Engineer: A valine on a strand of human deoxyribonuclease-1, a DNA-cleaving enzyme, lies at the heart of the site covered by this nanobody's CDR3.

The target sequence is: LKIAAFNIQTFGETKMSNATLVSYIVQILSRYDIALVQEVRDSHLTAVGKLLDNLNQDAPDTYHYVVSEPLGRNSYKERYLFVYRPDQVSAVDSYYYDDGCEPCGNDTFNREPAIVRFFSRFTEVREFAIVPLHAAPGDAVAEIDALYDVYLDVQEKWGLEDVMLMGDFNAGCSYVRPSQWSSIRLWTSPTFQWLIPDSADTTATPTHCAYDRIVVAGMLLRGAVVPDSALPFNFQAAYGLSDQLAQAISDHYPVEVMLK

The starting nanobody, our first baseline, is: QWQLVESGGGLVQAGGSLRLSCTASGFVIEILRMGWYRQTAGNEREWVALISRKGNPDYADSVKGRFTISRDNAKNTVYLQMNSLKPEDTAVYYCTADMQSGAMTANEYWGQGTPVTVSS

Modelled complex:
């Protein structure tokens, strides 16, 4: 089972109107049994519909989807989109994380996780949750730390220990400085295994940063990870693309992992 | 590709019984909420029954005590036993599969429908 998180920079109607970009985005996403797409700016789901039409162009129902409402504190809003192969995996349940803790302060996440529970008979883990995050860059430390509380909430709500937390955490370079990692419970707790190291380059730009991450918890899910399978997919190199064309697709690479 | 295929519809007299079946292919039902809806001509589809992943049923008021939903995960099939049928039960009956995500937009899984006619 192949799973990815892909921040497609400014995914919306404009990007999906370019047939060349659509063709590459479909080719990239078609690698995966589950793909989380971030930075979806699509108020009427027109671009999401076009993406699904293109993913399904050869046969109906090759890909199904789950998509969140537009999320964000301000007028700039994004959705979390999951596309998945229904013959390989099923979406079982979902909910939004509620960070309205009255005694704690109210609103940790700019874009609260839209959590989806998946089932697959083709993995040893069988059932697991995916917790997506596109962290606000200025609040990355606080938002990544708060994913610890989201993990606890998933355990409480679903009785599920096997959780994959993934997305563009902005987890590097200037947004999370070396001295700040000790403040991040998701990093310091031995419960969590970080599959994409600090040394990875998850950007499709000259910048070398590990912004995009995959983090796993739970004995069955951690044991199901295929060794050395968690890495960025450098689609520029794989498809022989110019810098201009690669960056027109996105300024991020997907981060991917295989489960046995 | 996935399908939901209904069967067992037909013509029956008031007071009679029918058993509808819905068989899934291309996915497993054991992890999904399954259900039945019905539609009369010119009207919106109305909910009839749901059965949770764990086998807990829920029914529309109009069919409580007369209809029974059940699932056989080994056969990848859900059933609707319809007893004490009334002419107002005349409709096309649709099988559905759903995840529990009421908060998020997702694909809808519907069968093609099986017609049921209850004569007076």

How do they meet?

Analyst: Numbering sequentially along each chain, that valine is target Val66. CDR3 packs over it and makes backbone hydrogen bonds to target Tyr65, Val67 and Val92. All structures and binding outcomes here are computed, and none is measured.

Engineer: The first round is S101W, in CDR3. Binder Ser101 only grazes target Asp93 and Ser94. What happens with tryptophan?

Analyst: It is predicted to bind worse. No reliable pose emerges, but a bulky ring may be hard to fit beside those polar residues.

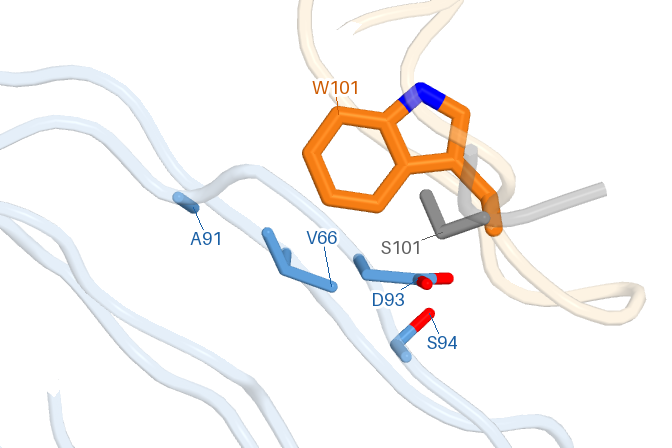
S101W is shown near target Asp93 and Ser94, with the old side chain gray, the new one orange and target residues blue. These views use one predicted model apiece and draw its polar contacts as dashes; a bond that most other predictions lack is treated as absent in the text.

Engineer: What about Q100G? Binder Gln100 pairs its backbone with that of target Val92 and rests against Asp93.

Analyst: The calculation strongly disfavors it, and its placement is uncertain. Glycine can still make backbone hydrogen bonds, so the likely costs are lost side-chain packing and a floppier loop.

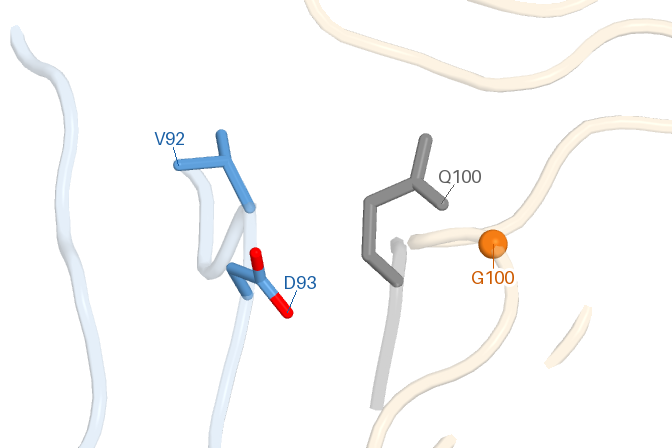
Q100G is shown with target Val92 and Asp93.

Engineer: Next door, binder Met99 lies against target Val66, Ala91 and Val92. How does M99S fare?

Analyst: It is predicted to bind far more weakly. There is no trustworthy pose, but a short polar serine would presumably leave that hydrophobic patch uncovered.

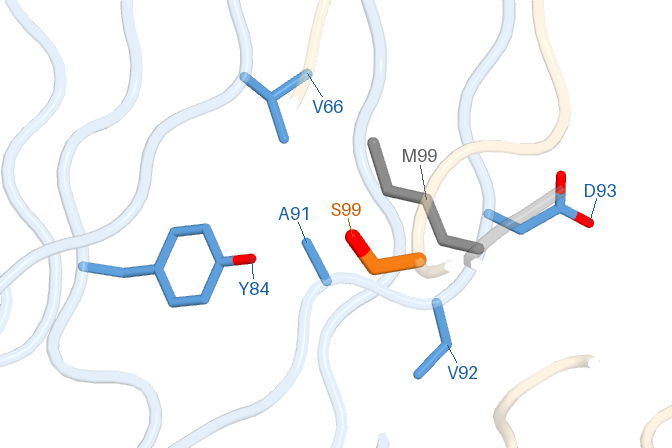
M99S is shown with target Val66, Ala91 and Val92.

Engineer: And M99P, replacing the same methionine over the same patch?

Analyst: That is far inferior by the score, with no dependable contacts to read. Proline lacks methionine's reach and also restricts the backbone, and either could matter.

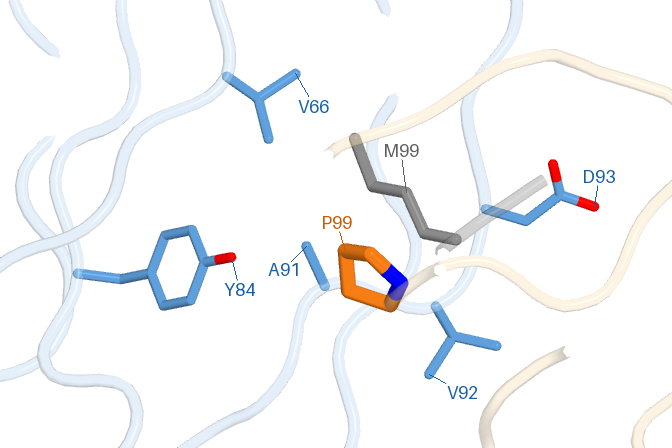
M99P is laid onto the baseline's pose beside target Val66, Ala91 and Val92.

Engineer: M99V offers those valines and the alanine a different hydrophobic side chain. What is the result?

Analyst: Predicted binding is much worse, and the binding mode is unresolved. Hydrophobicity alone seems insufficient, since a short, branched valine probably cannot extend where methionine does.

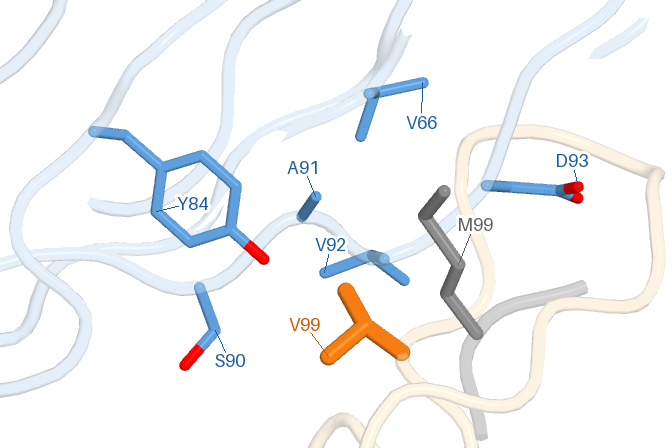
M99V is overlaid on the baseline's pose near target Val66, Ala91 and Val92.

Engineer: S101L returns to the binder serine that brushes target Asp93 and Ser94. How does leucine compare?

Analyst: It is inferior to the baseline by the score and cannot be placed with confidence. Together with tryptophan, it suggests that this polar spot suits a small polar residue more than a large hydrophobic one.

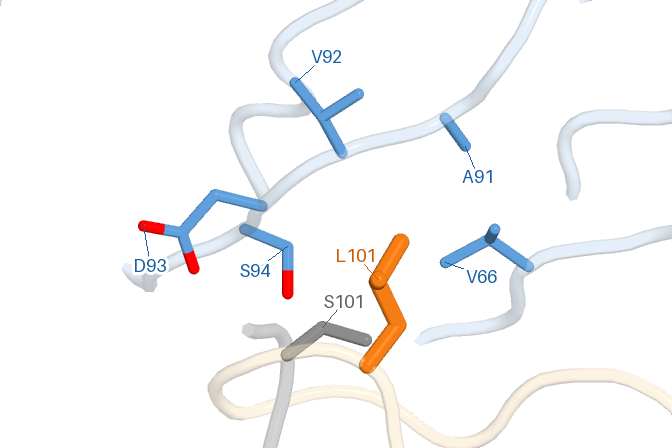
S101L is shown with target Val92, Asp93 and Ser94.

Engineer: Binder Met104, also in CDR3, nestles among target Val66, Ser68, Ser94, Tyr95, Tyr96 and Ala114. What does M104F do?

Analyst: It is predicted to bind more weakly. The new contacts are uncertain, but a rigid ring may fit poorly where a flexible methionine can bend between its neighbors.

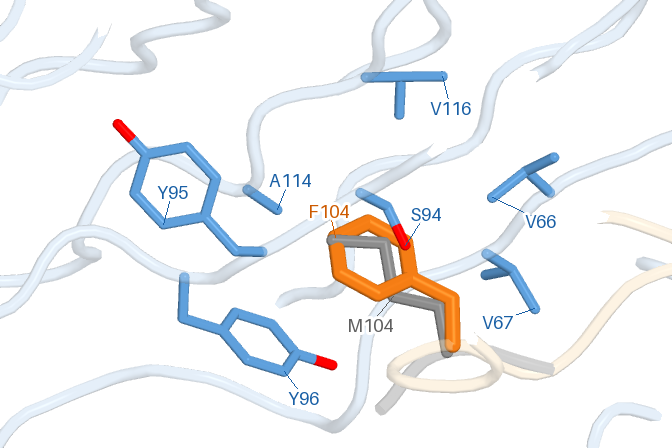
M104F is shown among target Val66, Ser94, Tyr95, Tyr96 and Ala114.

Engineer: What about M99T, putting threonine where methionine meets target Val66, Ala91 and Val92?

Analyst: It is heavily disfavored by the calculation and yields no convincing pose. Threonine is as short as valine and adds a hydroxyl, so it probably covers the patch poorly too.

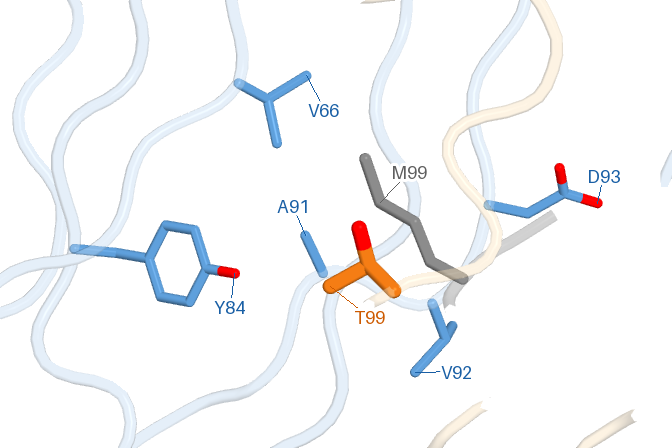
M99T is shown beside target Val66, Ala91 and Val92.

Engineer: In CDR1, binder Phe27 has no consistent contact with the target. How does F27P come out?

Analyst: It is predicted to bind far worse, with no settled pose. Direct contacts don't explain this. Losing the ring or introducing proline may disturb the shape of CDR1.

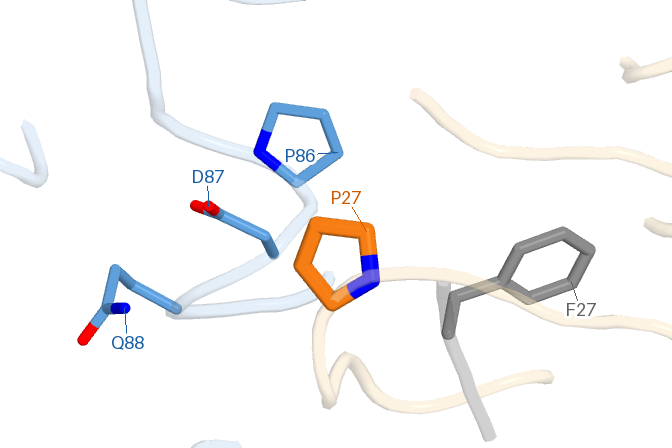
F27P is laid onto the baseline's pose near target Pro86, Asp87 and Gln88.

Engineer: Also in CDR1, Leu32 just reaches target Ala91. What happens with L32F?

Analyst: It is about level by the score, so the starting design remains the baseline. The phenylalanine lies against target Ser90 and Val92, but that added contact brings no clear predicted gain.

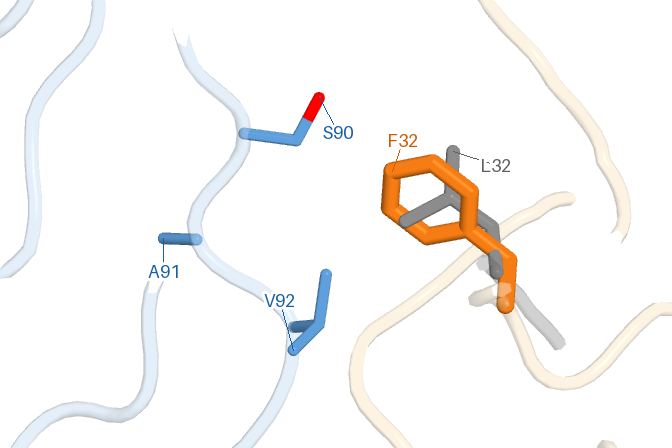
L32F is shown with target Ser90, Ala91 and Val92.

Engineer: P57T changes a CDR2 proline that makes no lasting target contact. What is the prediction?

Analyst: It is predicted to bind better and becomes the baseline. Thr57 makes no lasting contact either, so the interface offers no direct explanation. Removing proline's constraint might let CDR2 settle differently.

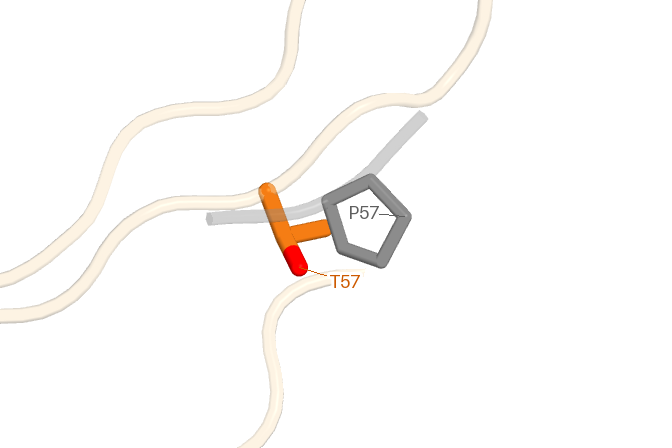
P57T is shown with no target residue close enough to draw.

Engineer: In this baseline, binder Met99 touches target Asp93 and Ser94 as well as Val66, Ala91 and Val92. How does M99Q do?

Analyst: It is far inferior by the score, and its pose is unreliable. Glutamine has roughly methionine's length but ends in a polar amide, which suggests that the position needs nonpolar character as well as reach.

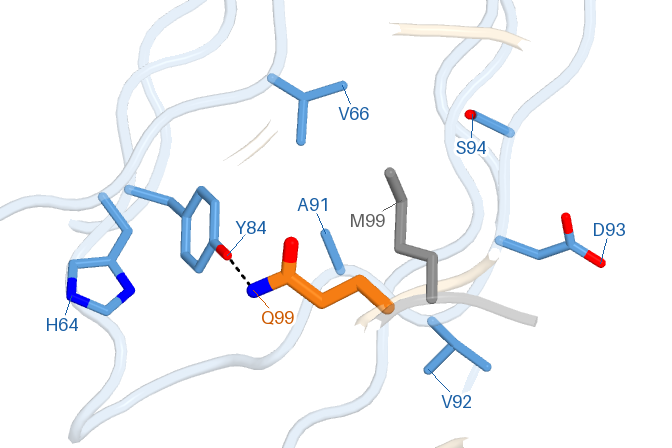
M99Q is shown with target Val66, Ala91, Val92, Asp93 and Ser94.

Engineer: And M99S, replacing the methionine on that same surface, now with Thr57 present?

Analyst: Again it is predicted to bind much more weakly, without a credible pose. The CDR2 mutation apparently cannot make up for the lost packing, and Met99 stays.

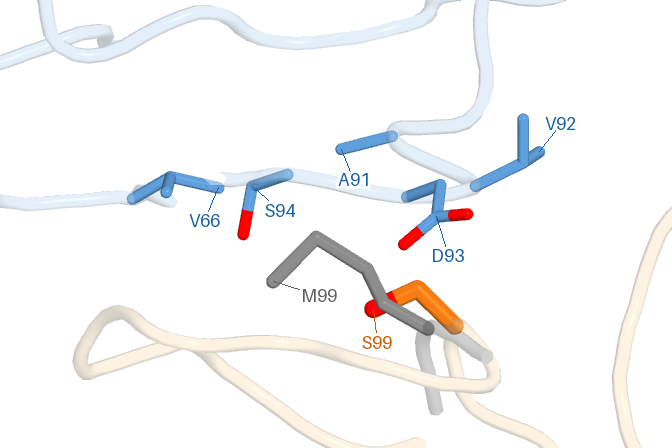
M99S is shown in the Thr57 background with target Val66, Ala91, Val92, Asp93 and Ser94.

Engineer: K54G removes a CDR2 lysine with no stable target contact. How does that round go?

Analyst: The calculation favors it, and it joins P57T in the baseline. Gly54 has no stable contact either, so the cause is unclear. Glycine's flexibility or the lost positive charge might help neighboring binder Arg53, which forms a salt bridge with target Glu127 but lies close to the like-charged target Arg117.

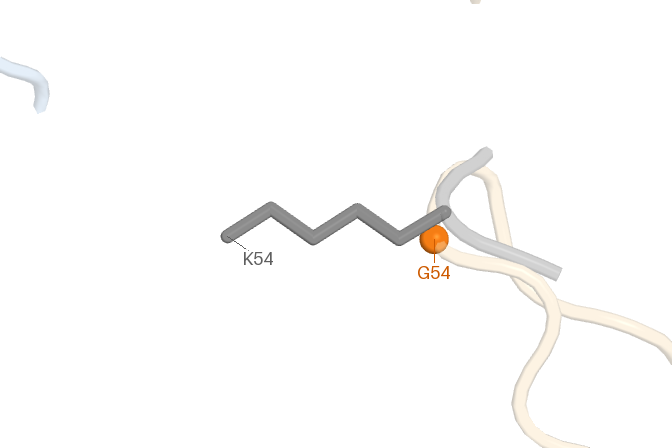
K54G is shown with no target residue near enough to appear.

Engineer: In CDR1, binder Ile31 rests on target Val92 and Phe119. What does I31V do?

Analyst: It is predicted to bind more tightly and is carried forward. Val31 touches the same target residues, so a change of partners cannot explain the gain. The slightly smaller side chain may simply sit more comfortably against them.

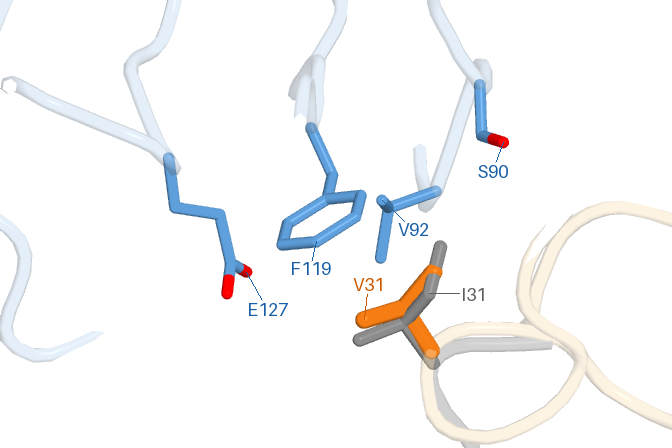
I31V is shown with target Ser90, Val92, Phe119 and Glu127.

Engineer: Which design ranks highest overall?

Analyst: The one carrying I31V/K54G/P57T. It is far superior to the start by the score, and its interface is confidently predicted.

Its sequence is: QWQLVESGGGLVQAGGSLRLSCTASGFVIEVLRMGWYRQTAGNEREWVALISRGGNTDYADSVKGRFTISRDNAKNTVYLQMNSLKPEDTAVYYCTADMQSGAMTANEYWGQGTPVTVSS

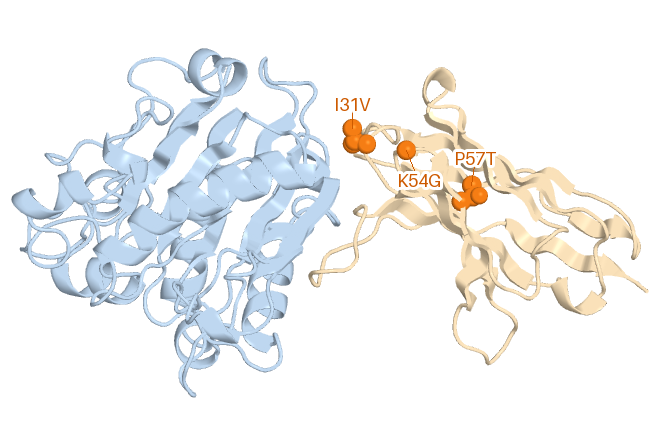
The final complex is shown with the target pale blue, the binder pale orange and the side chains changed by I31V/K54G/P57T as orange spheres.

Engineer: So what does this target want from a binder?

Analyst: The predictions favor a CDR3 that combines backbone pairing with flexible hydrophobic packing. Binder Gln100, Thr105 and Asn107 bond to the backbone of target Val92, Val67 and Tyr65, respectively. Binder position 99 does best with methionine, which is long, unbranched and nonpolar, over target Val66, Ala91 and Val92. Methionine is also preferred to phenylalanine at binder position 104. A small polar residue suits binder position 101, where serine in the final model hydrogen-bonds to target Asp93 and the backbone of Ser94.

Around that core, the predictions favor a compact valine at binder position 31, against target Val92 and Phe119. In CDR2 they favor Gly54 and Thr57, probably for indirect reasons, while Arg53 keeps its salt bridge to target Glu127. On the binder, they disfavor short or polar replacements for Met99, glycine at 100, bulky hydrophobic residues at 101, and proline in place of Phe27, even though that phenylalanine has no regular contact with the target.